# Substitutions in a minibinder against a small secreted protein

The target is a small secreted protein from Dothideomycetes, or possibly one domain of it.

Target sequence: MHLSISAFAVLSLSSLITAQTCDTSNNTLYLTAPALVTTPQNTSTIQCWRLRNPFLISTTAGITGSRALNLGNVTDLSYVVQPPRFEGGLHNAPVPQIVQLLAGLAHITLPQDPSRELWLYGGKGGLLFAADLTGEGHVTTYPSDQETVTITAPFEGGVIPEYEVINEGPCTGRQTFV

Starting binder: ESAIAKLSDAQRRNLLEVFRQRFRERREWAGDDGDVDDDDFIAFLRNYFGDEDLAELEAFMAQLNRQ

Co-folded model of the target and the binder:
Amino acid sequence: MHLSISAFAVLSLSSLITAQTCDTSNNTLYLTAPALVTTPQNTSTIQCWRLRNPFLISTTAGITGSRALNLGNVTDLSYVVQPPRFEGGLHNAPVPQIVQLLAGLAHITLPQDPSRELWLYGGKGGLLFAADLTGEGHVTTYPSDQETVTITAPFEGGVIPEYEVINEGPCTGRQTFV
Amino acid sequence: ESAIAKLSDAQRRNLLEVFRQRFRERREWAGDDGDVDDDDFIAFLRNYFGDEDLAELEAFMAQLNRQ
């Protein structure tokens, strides 16, 4: 249902108005997460992505007033359980997809330079955008003495949300959702 | 046989730093600025690592403290 014009009028009475002006103020929040991409040299690299759309205050029942960001449509969701110490080997992302670790530990390395690495762990540190569809690929190991549990969510039609690369390598410093 | 022991020193330092950053963020979110020692951080790591891996990380942390 389209929001009535009166809902916009209600929002004009609060600090939410400032969040809707696309201001670069410290109060606007963006999602950052690591990503795997294929370089022009047909190798995999790690980047830190910042999605261009900011978090908005949700009007959806059950989460009204919470910060939410629509990441687009997904398909073919999978729930994956890896045993302790599982070796995932060298591979590419099969499609552009969201990867979210729920538990455990993943270690991603790049074959050309093993010092280039990414650690993912269950929870907030487990979000990855995997998009290195071609080329040399990356190596994933799951070196924990615990099971690693992952949801994978391919983007429908391969449509990745708009992003900017804020640095090469893993995301550093304070992440949006600690 | 912990896979953590097979990592390079640089990889183990980076692994610890990833979790130290997470630990700092959790404390800031909770408004907790009391004293912190390695025992508090080790208790935090227990949410993510089992006994074998945690013992290896503790040994590595002790090694770094002696340098």
């Amino acid at each position: 249902m389209h929001l009535s014009i009166s809902a916009f009028a209600v929002l004009s009475l609060s600090s939410l108005i400032t969040a809707q002006t696309c201001d670069t103020s410290n109060n606007t929040l963006y999602l950052t997460a690591p990503a795997l991409v294929t370089t022009p040299q047909n190798t995999s690299t790690i980047q830190c992505w910042r999605l261009r759309n900011p978090f908005l205050i949700s009007t959806t029942a059950g989460i009204t007033g919470s910060r939410a960001l629509n990441l687009g449509n997904v398909t073919d969701l999978s729930y994956v359980v890896q045993p302790p110490r599982f070796e995932g080997g060298l591979h590419n992302a099969p499609v552009p997809q969201i990867v979210q670790l729920l538990a455990g530990l993943a270690h991603i390395t790049l074959p050309q330079d093993p010092s280039r690495e990414l650690w993912l762990y269950g929870g907030k540190g487990g979000l990855l955008f995997a998009a290195d569809l071609t080329g040399e690929g990356h190596v994933t190991t799951y070196p924990s003495d615990q099971e690693t549990v992952t949801i994978t969510a391919p983007f429908e039609g391969g449509v990745i949300p708009e992003y900017e690369v804020i640095n090469e390598g893993p995301c550093t410093g304070r992440q949006t959702f600690v | 046989e912990s896979a953590i022991a097979k990592l390079s020193d640089a990889q183990r330092r980076n692994l610890l730093e990833v979790f130290r950053q997470r630990f700092r963020e959790r404390r800031e979110w909770a408004g907790d600025d009391g004293d912190v020692d390695d025992d508090d951080f080790i208790a935090f790591l227990r949410n993510y690592f089992g006994d074998e891996d945690l013992a290896e990380l503790e040994a590595f942390m002790a090694q770094l403290n002696r340098q």

Nothing here is measured in a laboratory: all structures and effects on binding are computed predictions.

## E1D+L15I

In the starting binder, E1 grazes target R85, while L15 on helix 1 rests against target L105 and W119. What follows from two conservative substitutions, E1D+L15I?

The variant scores far below the parent sequence, meaning the best design so far, and cannot be placed reliably on the target. Isoleucine branches closer to the backbone than leucine and may fit this hydrophobic patch poorly, though E1D could contribute.

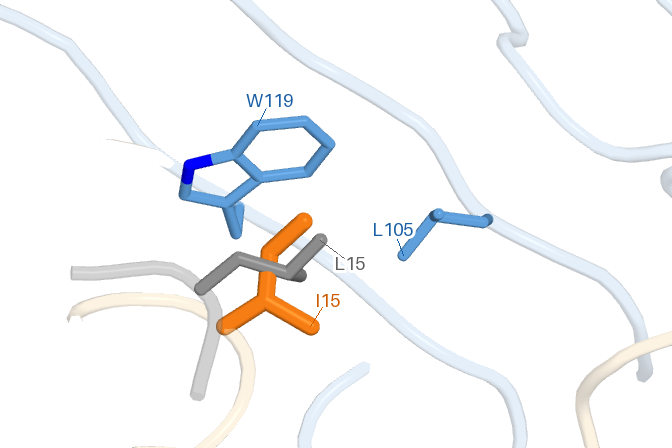
L15I beside target L105 and W119, with the old side chain gray, the new one orange and target residues blue. The close-ups each come from a single predicted structure, whose polar contacts are dashed; the text follows the consensus of the predictions, so the two can differ.

## L15E+E28M

Binder L15 touches target L105 and W119, and E28, farther along helix 1, forms a salt bridge with target R174. How does L15E+E28M fare?

This is a large predicted loss, with no dependable model of the complex. Burying a charge against leucine and tryptophan is a likely cost, but it cannot be separated from the removal of the salt bridge.

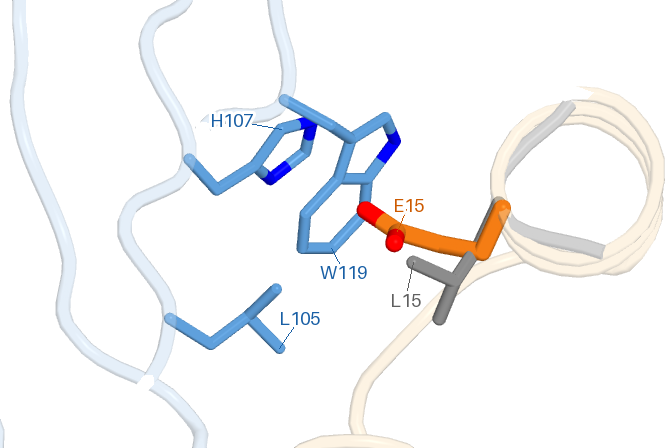
L15E near target L105, H107 and W119, with the variant laid onto the earlier design's pose.

## E28D+Y48W

What if E28D shortens the acid paired with target R174, while Y48W enlarges the helix 2 ring lying against target Y121?

The pair is predicted to be harmless but no real help, and the parent sequence stays. D28 has no lasting partner. W48 keeps the Y121 contact, hydrogen-bonds to the backbone of target G122, and bonds through its own backbone to target S144. These additions may offset the lost salt bridge, or neither change may matter much.

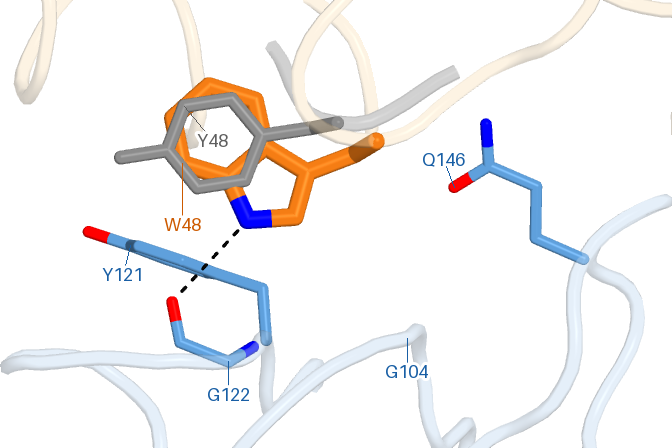
Y48W with target G104, Y121, G122 and Q146.

## A3Y+R22Q

A3, in the binder's opening loop, touches target P143. R22 on helix 1 leans on target Y121, close to the positive charge of target K124. What does A3Y+R22Q do?

The variant comes out ahead in the prediction and becomes the parent sequence. Y3 hydrogen-bonds to target H107 and lies against H107, W119, T141 and P143. Q22 stays on Y121 and adds a hydrogen bond to it. Elsewhere, binder Q11 gains a bond to the backbone of target P114, while binder L7, V18 and G50 let go of target W119, Y121 and D145, respectively.

Tyrosine probably covers surface that alanine cannot reach, and neutral glutamine should ease repulsion from K124. Either or both could account for the gain.

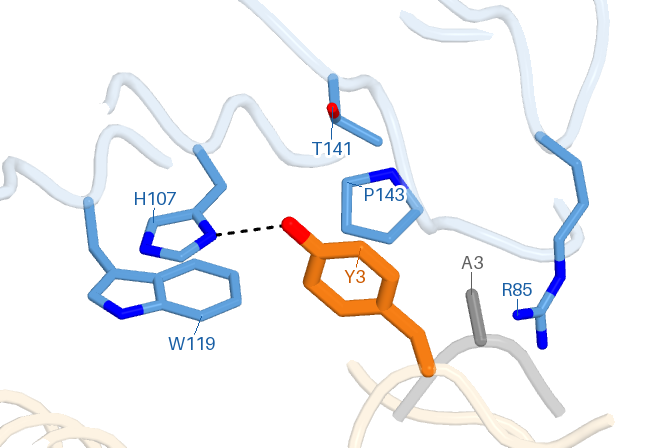
A3Y among target R85, H107, W119, T141 and P143.

## Y3L+Q11S

Binder Y3 now spans target H107, W119, T141 and P143, and Q11 on helix 1 reaches target P114 and E117. How do the smaller side chains of Y3L+Q11S compare?

They score far below the parent sequence. L3 touches only target R85 and P143, and S11 hydrogen-bonds to E117 but no longer to P114. The earlier contacts of binder L7, V18 and G50 return, apparently without making up for the reach lost at both positions.

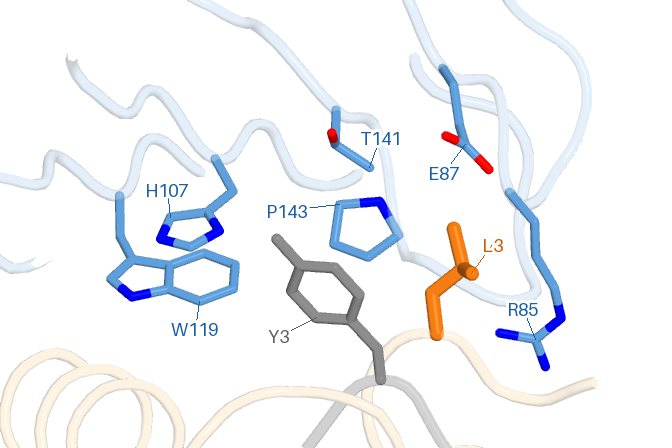
Y3L with target R85, E87, H107, W119, T141 and P143.

## Y3F+F19M

Binder Y3 hydrogen-bonds to target H107, and F19 on helix 1 sits against target Y121. What happens when Y3F+F19M removes the hydroxyl from one and the ring from the other?

The combination is predicted to be harmful. F3 keeps target W119 and P143 but loses H107 and T141, while M19 only brushes target L105. Among other shifts, Y121 loses its hydrogen bond with binder Q22 and its contact with binder Y48. The missing hydroxyl is a plausible cause, although this variant does not isolate it.

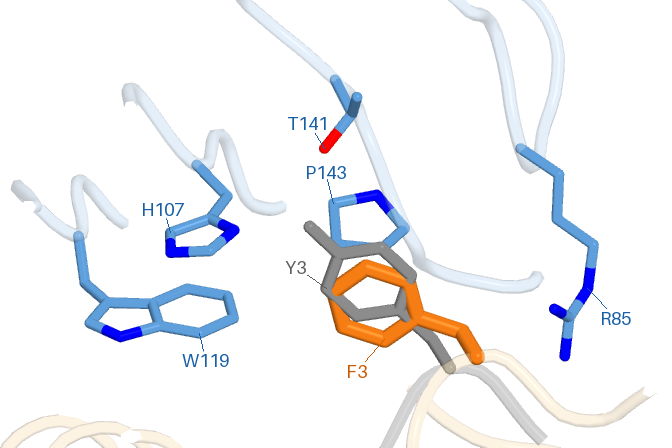
Y3F beside target R85, H107, W119, T141 and P143.

## M61L+R66A

M61 and R66 lie on binder helix 3, with no sustained target contact. Does M61L+R66A change the prediction?

The variant scores about level with the parent sequence and is not kept. Neither new residue engages the target, which probably explains the result, although binder Q21 slips away from target G173.

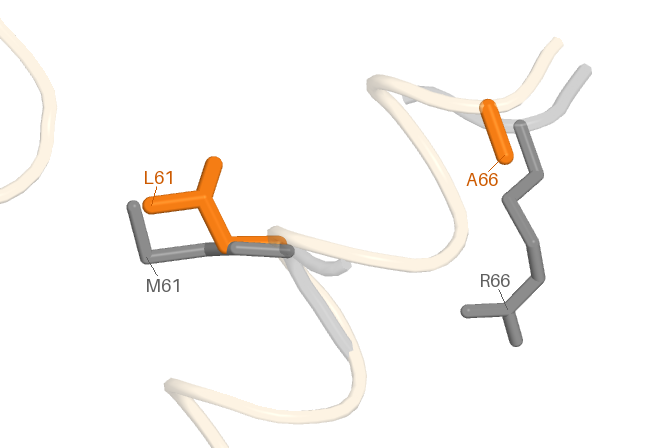
M61L+R66A, with no target residue near enough to draw.

## F19V+E25M

Along binder helix 1, F19 meets target Y121 and E25 meets target R174. What is the effect of F19V+E25M?

A large predicted loss follows, and the binder's placement becomes uncertain. Valine is short and generally a poor helix former, while methionine removes a negative charge beside an arginine. Either could be responsible.

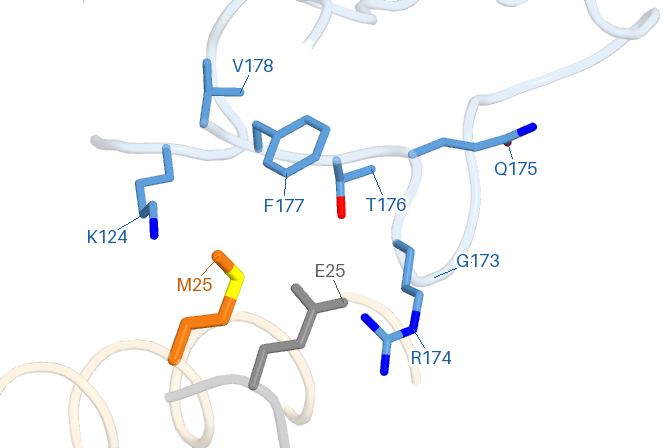
E25M with target K124, G173, R174, Q175, T176, F177 and V178.

## F19W+Y48V

Binder F19 and Y48 both press against target Y121. How does F19W+Y48V do, enlarging one and shrinking the other?

It comes out far behind in the prediction, without a trustworthy bound structure. Tryptophan may crowd position 19, or valine may leave a gap where the tyrosine ring sits, but there are no contacts to decide between these ideas.

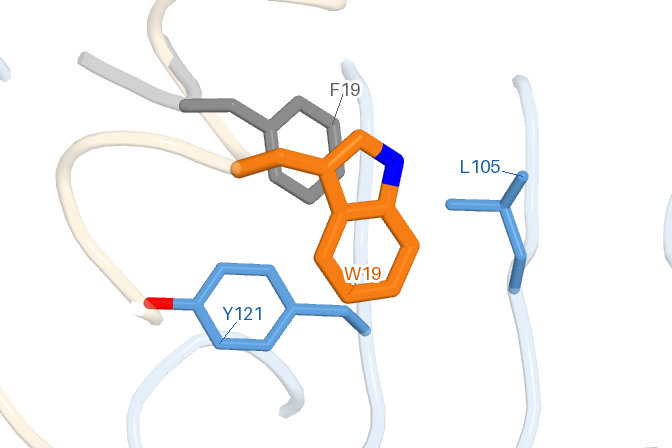
F19W next to target L105 and Y121.

## Y3T+N14K

Binder Y3 covers the patch around target H107, and N14 on helix 1 hydrogen-bonds to target E117. What comes of Y3T+N14K, which keeps a hydroxyl at position 3 and puts a positive charge near E117?

The pair is predicted to be very harmful, and no convincing complex emerges. Threonine is probably too short to stand in for tyrosine. Lysine may add to the damage, since opposite charges still need suitable geometry to pair.

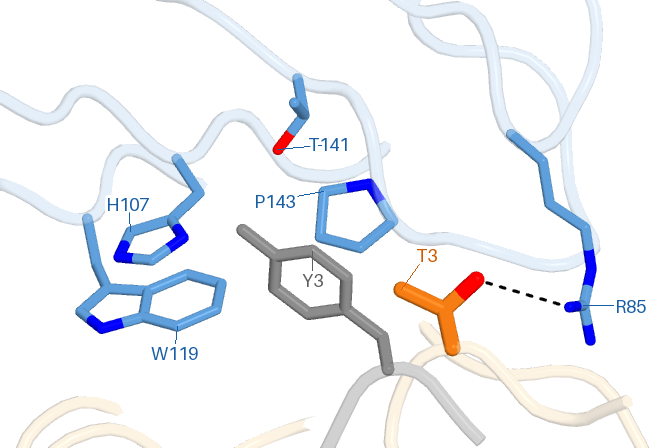
Y3T among target R85, H107, W119, T141 and P143.

## Q11K+L15F

Binder Q11 bonds to the backbone of target P114 and lies along target E117, while binder L15 touches target W119. Where does Q11K+L15F land?

The prediction is essentially unchanged, so the parent sequence stays. K11 keeps both contacts and adds a salt bridge to E117, and F15 remains on W119. Binder F19 gains target W119 and binder Y48 gains target G104 and S144, but binder Q21 leaves target G173 and Q22 loses its bond to target Y121. The gains and losses may cancel.

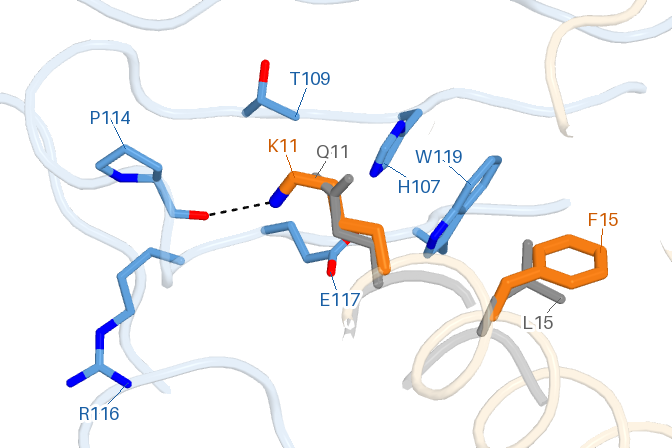
Q11K+L15F with target H107, T109, P114, R116, E117 and W119.

## L15W+G50N

Binder L15 rests on target W119, and G50, in the loop after helix 2, skims target D145. How does the interface respond to the added bulk of L15W+G50N?

The variant scores far below the parent sequence, and its position on the target is unresolved. Tryptophan may be too large at position 15, or the loop may need a backbone shape that glycine adopts most easily.

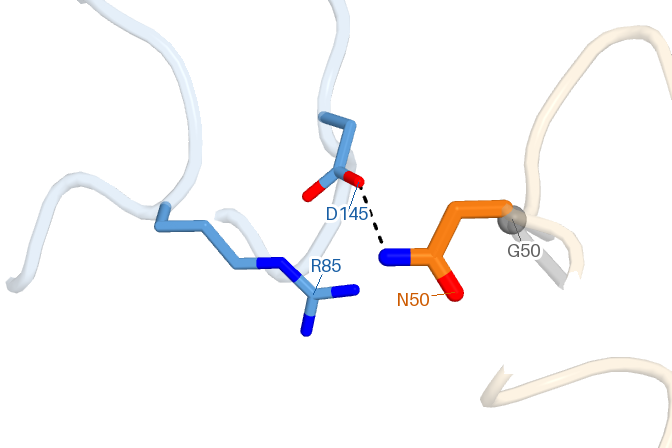
G50N near target R85 and D145.

## Q21L+E25W

On binder helix 1, Q21 contacts target G173 and E25 contacts target R174. What if Q21L+E25W makes both hydrophobic?

The result is a predicted loss. L21 hardly reaches G173, although W25 lies against target K124 and R174, and binder L7 and V18 regain target W119 and Y121. The contacts do not readily explain the outcome; perhaps this positively charged area prefers an acidic neighbor.

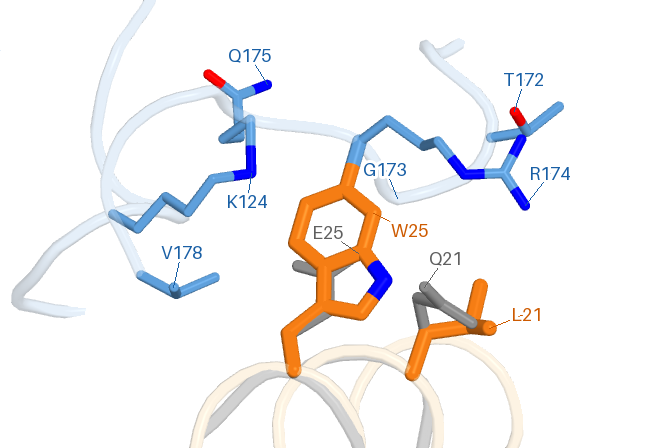
Q21L+E25W with target K124, T172, G173, R174, Q175 and V178, the old binder laid onto the new pose.

## L15Y+Y48F

Binder L15 sits against target W119, and binder Y48 against target Y121. How does L15Y+Y48F compare with the parent sequence?

It falls far behind in the prediction. Yet Y15 keeps W119, and F48 touches target L105 and Y121 and makes a backbone hydrogen bond to target S144. Binder L7 and G50 recover contacts, while binder D53 approaches the like charge of target D145. None of this clearly accounts for so large a loss, though a poorly accommodated hydroxyl at position 15 is one possibility.

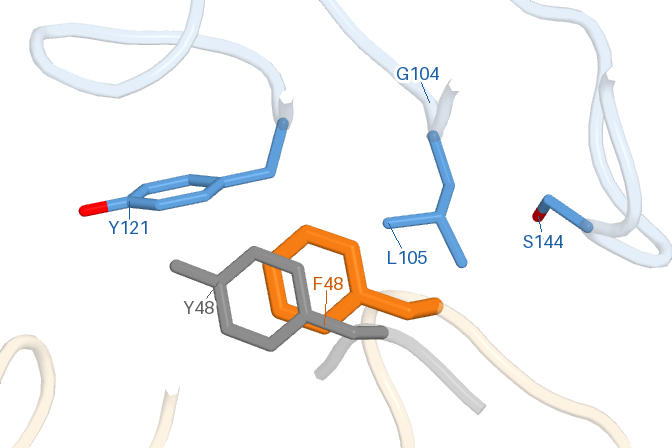
Y48F beside target G104, L105, Y121 and S144.

## L15F+F19M

A helical turn apart, binder L15 and F19 touch target W119 and Y121, respectively. What does L15F+F19M do, moving the aromatic ring from one position to the other?

It brings a large predicted gain and becomes the parent sequence. F15 spans target L105 and W119, and M19 settles against L105. Binder V18 now meets W119 and Y121, and the backbone of binder E1 bonds to target R85. In exchange, binder Q21 leaves target G173, Q22 loses its bond to Y121, and Y3 keeps its hydrogen bond to target H107 but not the close packing.

Neither substitution gives a gain in its earlier pairing, Q11K+L15F or Y3F+F19M. Flexible methionine may make room for the new ring, although those earlier partners could also have hidden a benefit.

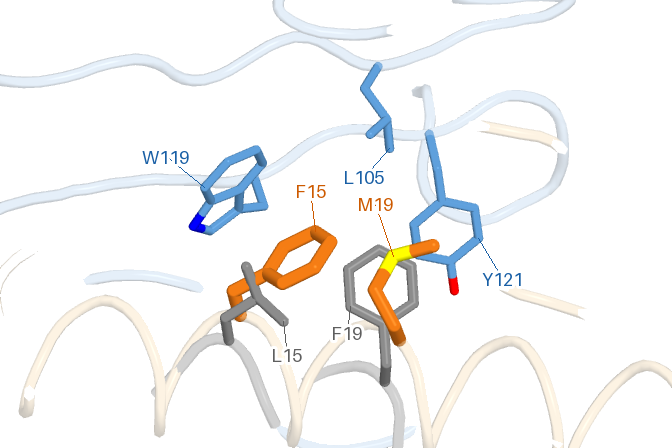
L15F+F19M with target L105, W119 and Y121.

## N47R+L64I

N47 on binder helix 2 lightly touches target S144 and Q146, while L64 on helix 3 has no regular target partner. What difference does N47R+L64I make?

Very little in the prediction, and the parent sequence is retained. R47 makes the same glancing contacts and I64 gains none, suggesting that neither position contributes much to the interface.

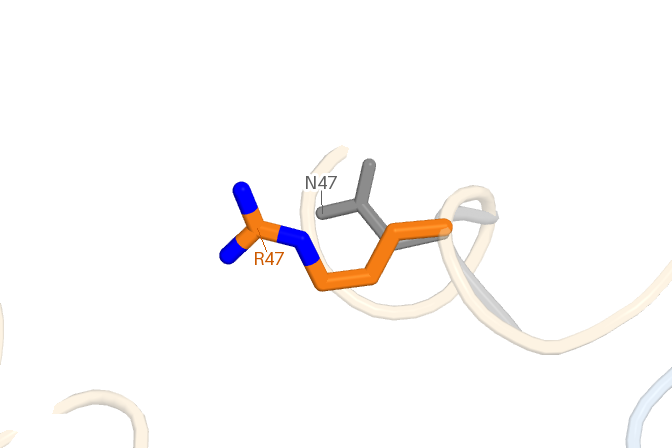
N47R, with no target residue close enough to show.

## A43E+E56V

Neither A43 on binder helix 2 nor E56 on helix 3 consistently meets the target. How does A43E+E56V fare?

The pair is predicted to be harmless and is not carried forward. Both positions stay out of the interface, probably explaining their tolerance. Binder L7 replaces Y3 against target W119, and binder E1 and D53 lose their links to target R85, hinting that those links are dispensable.

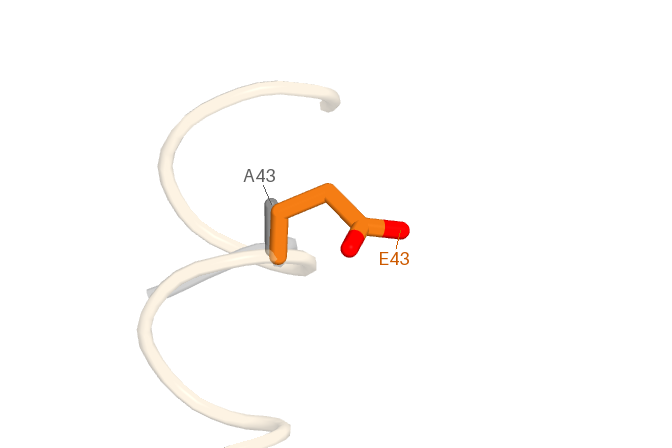
A43E, with no target residue within drawing range.

## A3Y+L15F+F19M+R22Q

The best design overall carries these four substitutions. It scores far above the starting binder, and its interface is predicted with confidence.

Final binder: ESYIAKLSDAQRRNFLEVMRQQFRERREWAGDDGDVDDDDFIAFLRNYFGDEDLAELEAFMAQLNRQ

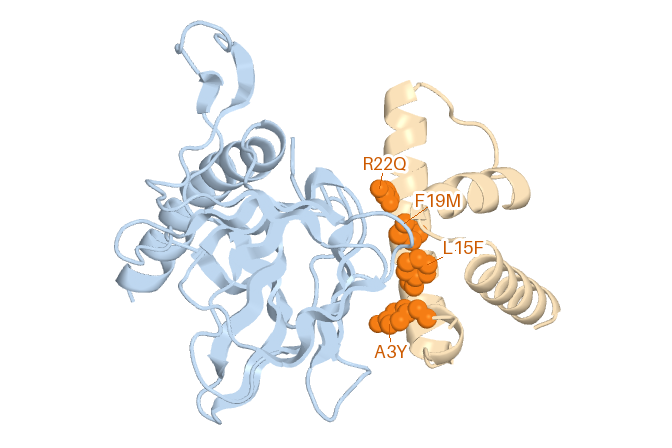
The whole final complex, with the target pale blue, the binder pale orange and side chains that differ from the start as orange spheres.

The predictions favor a closely fitted hydrophobic face on binder helix 1 against target L105, W119 and Y121, made of phenylalanine at 15, valine at 18 and flexible methionine at 19. They also favor tyrosine at binder position 3, whose ring covers target W119, T141 and P143 while it hydrogen-bonds to H107. Every variant replacing that tyrosine falls behind.

Polar binder residues surround this core. Q11 and N14 bond to target P114 and E117, respectively, neutral Q22 rests on target Y121, and E25 hydrogen-bonds to it. The aromatic binder residues Y48 and F49 add cover over target L105, while the backbones of Y48 and G50 engage the target loop at S144 and D145. Binder positions 43, 47, 56, 61, 64 and 66 tolerate the substitutions tried.

Because substitutions come in pairs, blame for any single one is tentative. With that caution, the predictions favor avoiding charged, beta-branched or larger-than-phenylalanine side chains at binder position 15, valine or tryptophan at 19, lysine at 14, hydrophobic residues at 25, a small side chain at 48 and the loss of glycine at 50.